Q: Which surface of the target, a DUF6415 family natural product biosynthesis protein, does this minibinder cover?

A: A largely helical face, where aromatic and aliphatic side chains lie among charged ones. All structures and binding outcomes here are computed, not measured.

Q: The target sequence is: MPENTLLPLDADTIRTAYDSVLWAPRLPTGEELDTLKQQLQGHVQLLFPEVQDLARRMLGEMRRLAIHVLVRASQLLEQYTDGSPACDAFDLATMARALLTLYQHPGPLGRPTGADEIAEEIRRRLCGT

The 63-residue starting binder is: MARRLRALLRAVLRELAPDPELADRFVLYYVAFMGAASESGNLPEAEREFREAVREARRRLRR

Folding the sequences together gives this model.
Amino acid sequence: MPENTLLPLDADTIRTAYDSVLWAPRLPTGEELDTLKQQLQGHVQLLFPEVQDLARRMLGEMRRLAIHVLVRASQLLEQYTDGSPACDAFDLATMARALLTLYQHPGPLGRPTGADEIAEEIRRRLCGT
Amino acid sequence: MARRLRALLRAVLRELAPDPELADRFVLYYVAFMGAASESGNLPEAEREFREAVREARRRLRR
Repeated sequence: MPENTLLPLDADTIRTAYDSVLWAPRLPTGEELDTLKQQLQGHVQLLFPEVQDLARRMLGEMRRLAIHVLVRASQLLEQYTDGSPACDAFDLATMARALLTLYQHPGPLGRPTGADEIAEEIRRRLCGT
Repeated sequence: MARRLRALLRAVLRELAPDPELADRFVLYYVAFMGAASESGNLPEAEREFREAVREARRRLRR
């Protein structure tokens, strides 16, 4: 498979973008907010096919989780204009973070002990219903 | 109602800041939950279930 090093799939760049939204006490306004939204939308659009391809190789609960995330991502890319720009940026930031997490850790949900008990409990409720 | 859910997510992320890997997984499950909930078409009930799950998980973290 050809190496895609020219694509902006730099994890640090993606993290910087969604952190600027998720941790900001106040979001930027006007054109700066629109630029940030476009950046995050681009990150989601870039990650989407990569995670989609990875999901084909996932099994069981991990695949089910990834499919739910991809369904939500496609909805956001089609329908996020229904919200305010600030809400859209927040939703795109959480989506970019979720997709990046799947991209970087496609298999091993079975690795964590201790520190991720919140994530495991929430996963149980999502998958156990 | 989406405003309250975003506020809850921000509050949880602040609590998880010392453990960024756990924060990553929390956001992943949140987004998956929203995807599943949108398929059901019952967002108010899904929001309540998510808040209850988060409250229970936070109690277990304090143990």

Each mutant builds on the incumbent, the best design so far. Does A17R, in binder helix 1, favour or disfavour binding?

A: It is predicted to do neither. Arginine rests against target Trp23 as alanine does, and an added contact between binder Tyr30 and target Thr94 brings no clear benefit.

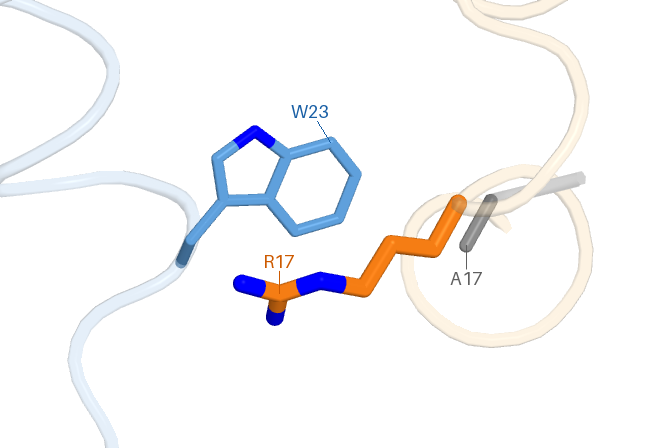
A17R beside target Trp23, with the old side chain gray, the new one orange and target residues blue. The close-ups each come from a single predicted structure, whose polar contacts are dashed; a bond that most other predictions lack is treated as absent in the text.

Q: Does N42E improve binding, or is it a liability?

A: Neither; it is modelled as neutral. This loop position has no lasting contact with the target, with or without the charge.

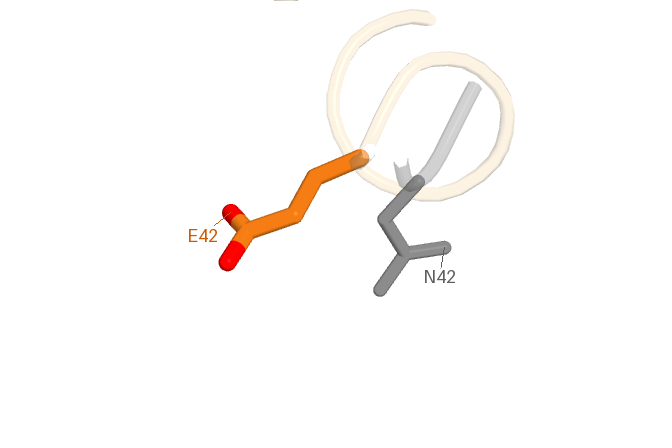
N42E, with no target residue near enough to draw.

Q: Would the R25Q mutant outcompete the incumbent?

A: Plausibly not; the predictions are evenly matched. This helix 2 position trades a salt bridge to target Asp116 for glancing contacts with Leu109 and Arg111, so the bridge seems dispensable.

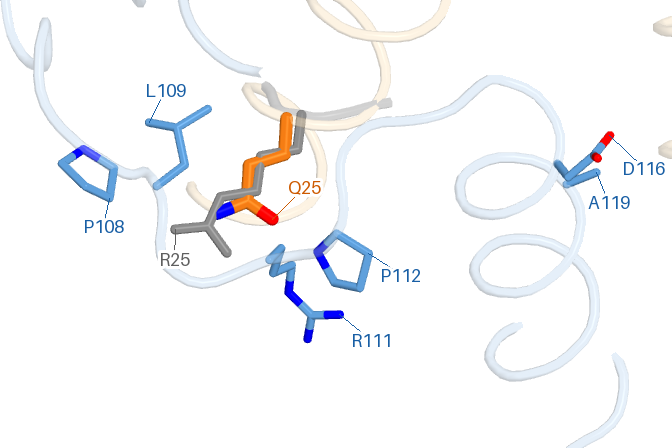
R25Q with target Leu109, Arg111 and Asp116.

Q: Is A53F, in helix 3, favourable for binding?

A: It makes little predicted difference. Alanine lies against target Arg125, whereas phenylalanine only grazes Ile122. Binder Arg10 gains a hydrogen bond to the backbone of target Val21, while binder Leu61 leaves target Ile118.

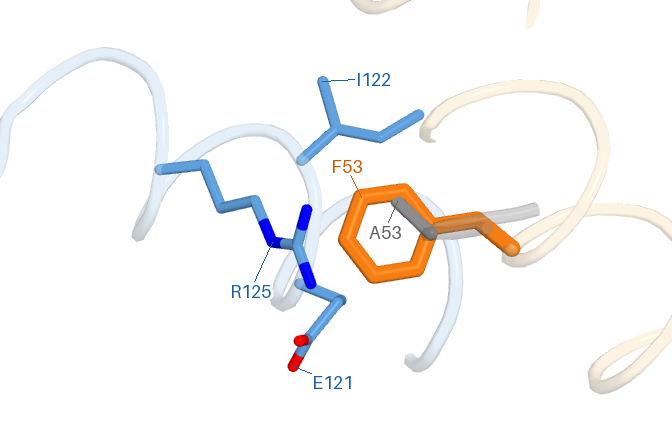
A53F with target Glu121, Ile122 and Arg125.

Q: Is F33L, in helix 2, an improvement or a liability?

A: It improves predicted binding and becomes the incumbent. Phenylalanine leans on target Leu126, while leucine has no steady partner. Binder Leu13 moves from target Trp23 to Leu22, and binder Ala57 and Leu61 leave target Ile118. These changes don't readily explain the gain.

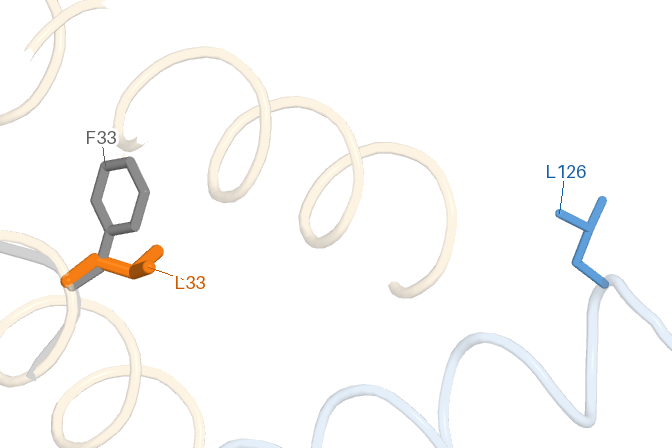
F33L with target Leu126.

Q: Would adding R25L beat this new incumbent?

A: Probably not; they are predicted to be level. Binder Arg25 now only brushes target Thr113, and leucine instead meets Glu121 and Ile122. The binder shifts, and its Asp19 forms a salt bridge with target Arg125, without net advantage.

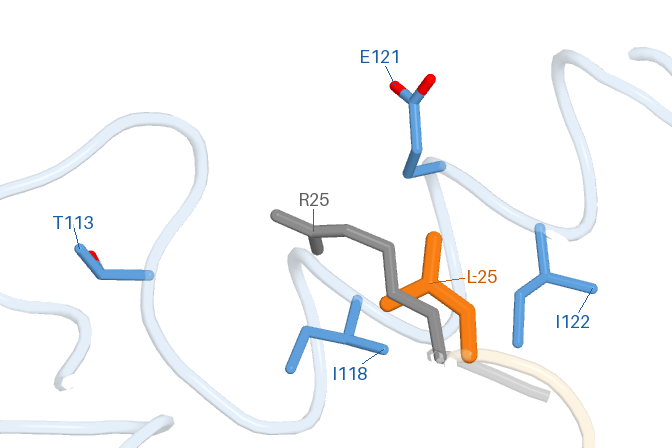
R25L with target Thr113, Glu121 and Ile122.

Q: Does V27L, in helix 2, favour or disfavour binding?

A: It disfavours binding in the model. Valine sits against target Thr94 and Arg97. Leucine also reaches Ala98, but the binder moves and its Leu13 loses target Leu22. The longer side chain may fit this spot poorly.

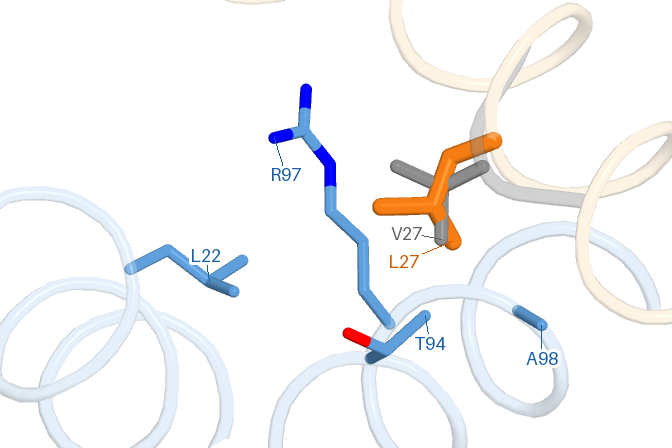
V27L with target Leu22, Thr94, Arg97 and Ala98.

Q: Does Y30S, on the same helix, help or hurt?

A: It is a predicted liability. Tyrosine skims target Thr94, and serine skims Ile122 instead. Contacts appear elsewhere, including binder Tyr29 with target Arg123, but perhaps cannot make up for the space the ring vacates.

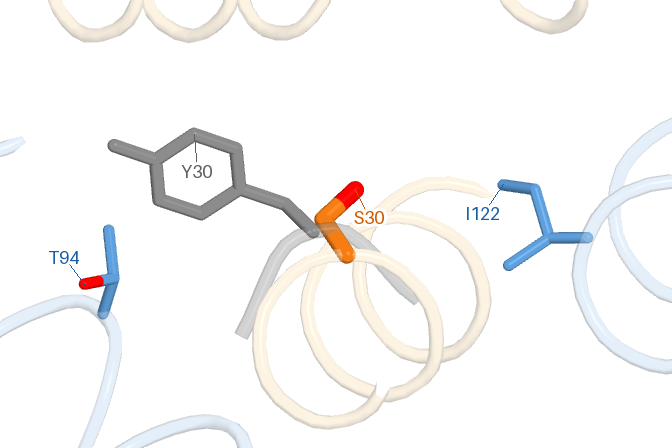
Y30S with target Thr94 and Ile122.

Q: Would the V27T mutant outcompete the incumbent?

A: Plausibly not; a tie is predicted. Threonine keeps valine's contacts with target Thr94 and Arg97. Both are small and beta-branched, unlike leucine, suggesting that shape matters more here than being strictly nonpolar.

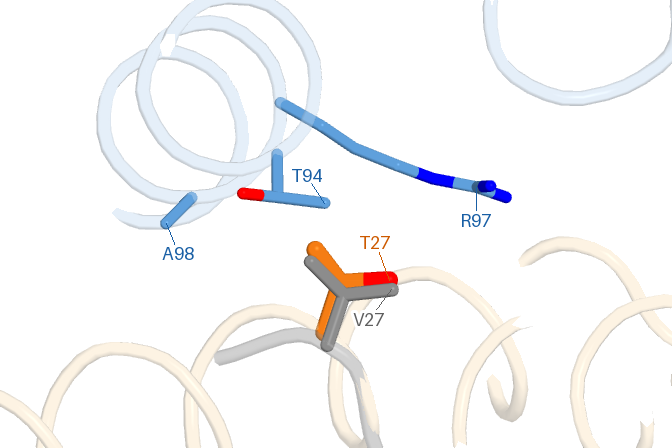
V27T with target Thr94, Arg97 and Ala98.

Q: How does G35Y, in helix 2, affect binding?

A: It strongly disfavours predicted binding. Glycine lies just within reach of target His68 and Arg72, while tyrosine presses on His68 and Val71. Binder Ala36 loses its contact with target His68, and binder Ser38 and Glu39 lose hydrogen bonds to target Gln75 and His68, respectively. The ring probably props the helices apart.

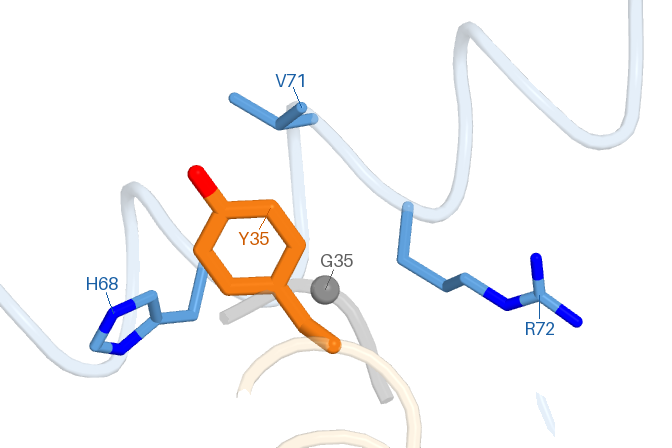
G35Y with target His68, Val71 and Arg72.

Q: Is R14V, in helix 1, a gain or a liability?

A: Neither, by prediction. Valine takes over arginine's contact with target Trp23, so the charge appears unnecessary. Binder Leu13 loses target Leu22 at no evident cost.

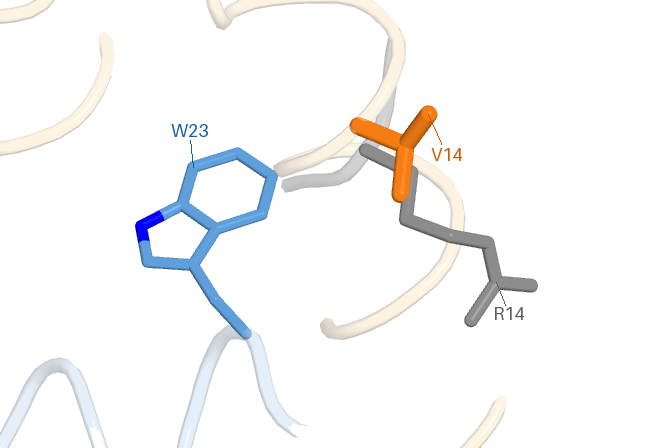
R14V with target Trp23.

Q: Would D24W, in helix 2, win against the incumbent?

A: No, it is expected to lose heavily. Aspartate forms a salt bridge with target Arg97 and touches Thr101. Tryptophan lies against target Arg97 and His105 but cannot pair charges. The binder shifts, and its Leu28 loses target Ala98. Lost charge, added bulk or both could be responsible.

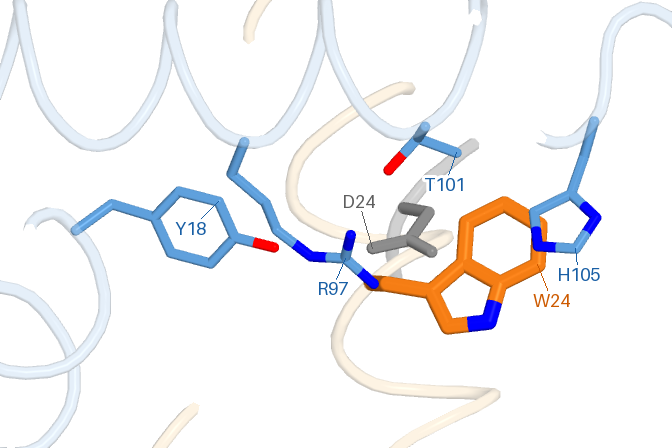
D24W with target Arg97, Thr101 and His105.

Q: Does A32H, also in helix 2, favour binding?

A: The computed effect is neutral. Alanine lightly touches target Leu65, His68 and Val69. Histidine settles against the first two and hydrogen-bonds to His68, but binder Glu39 loses target Val71, possibly offsetting that gain.

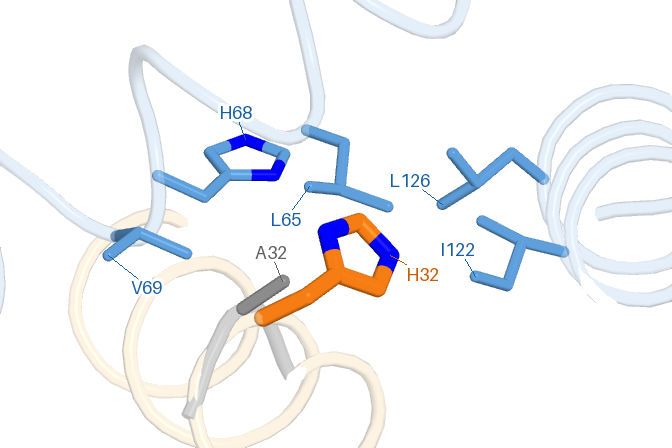
A32H with target Leu65, His68 and Val69.

Q: Does R14F improve binding, or weaken it?

A: Neither is predicted. Phenylalanine meets target Trp23 just as arginine and valine do, so an aromatic partner seems to offer nothing extra here.

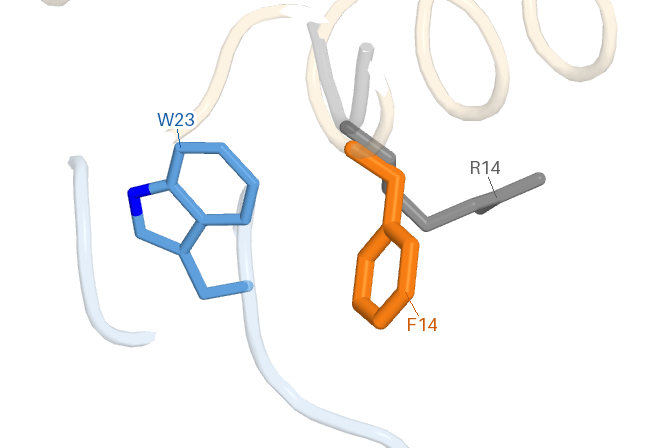
R14F with target Trp23.

Q: Would R6F, in helix 1, outcompete the incumbent?

A: No, it is predicted to lose. Both side chains contact target Cys87 and Phe90, but only arginine forms a salt bridge with Asp91. Arginine probably suits this spot because it supplies packing and charge together.

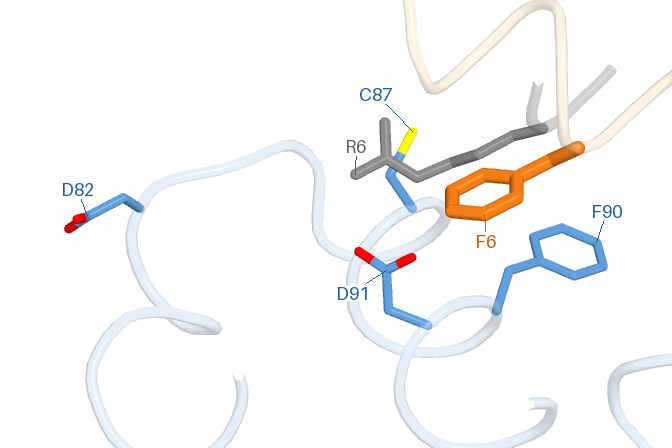
R6F with target Cys87, Phe90 and Asp91.

Q: Is R59M, in helix 3, favourable or unfavourable?

A: Predicted binding stays about the same. Neither arginine nor methionine holds a consistent contact with the target.

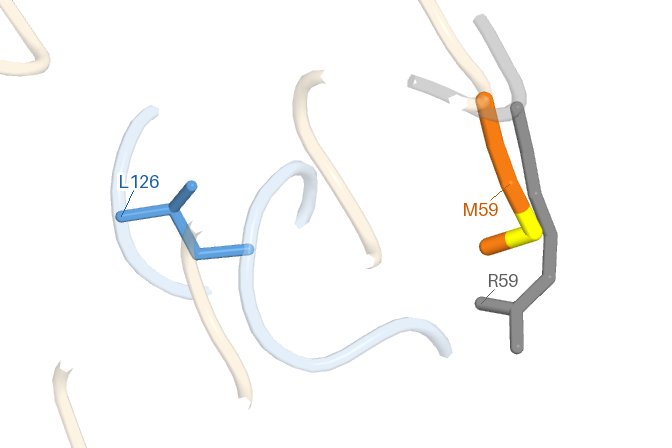
R59M with target Leu126.

Q: Does L9Y, in helix 1, improve binding, or is it a liability?

A: It improves modelled binding and is kept. Tyrosine retains leucine's contact with target Phe90 and adds packing and a hydrogen bond with Thr94. A ring tipped with a hydroxyl plausibly suits these aromatic and polar neighbours. The binder also resettles: its Val27 reaches target Ala98 and its Tyr30 meets target Thr94, while its Leu28 leaves target Leu65 and Ala98.

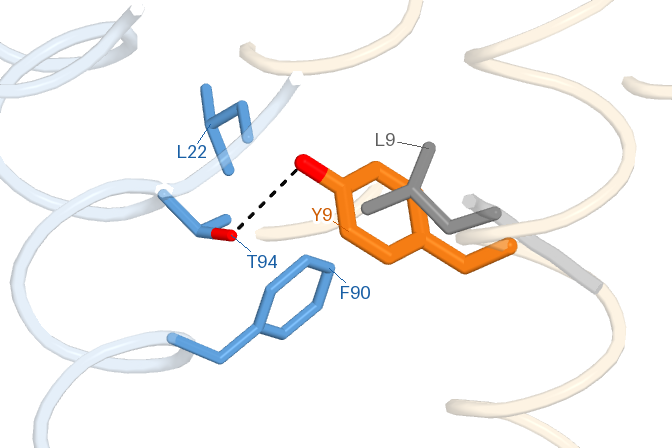
L9Y with target Leu22, Phe90 and Thr94.

Q: Which design comes out best?

A: F33L/L9Y, which has a confidently modelled interface and is predicted to bind far better than the start: MARRLRALYRAVLRELAPDPELADRFVLYYVALMGAASESGNLPEAEREFREAVREARRRLRR

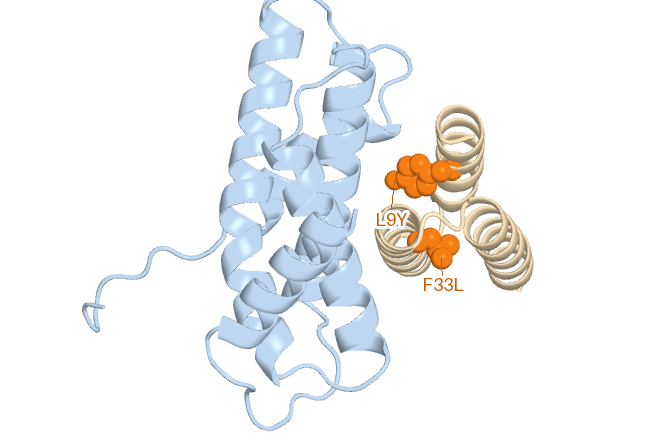
The final complex, with the target pale blue, the binder pale orange and the F33L/L9Y side chains as orange spheres.

Q: What does this target want from a binder?

A: On binder helix 1, the predictions favour packing combined with polar pairing: Arg6 against target Phe90 and Asp91, and Tyr9 against target Phe90 and Thr94. On helix 2, they favour Asp24 opposite target Arg97, a small beta-branched residue at 27, tyrosine over serine at 30, leucine over phenylalanine at 33, and glycine over tyrosine at 35. Binder Val31 nestles among target Val69, Met95 and Ala98, though no mutant tests it.

The predictions argue against replacing either charged anchor, at binder positions 6 and 24, with an aromatic ring, and against adding bulk at 27 or 35. Binder positions 14, 17, 25, 32, 42, 53 and 59 tolerate the edits tried but gain nothing from them.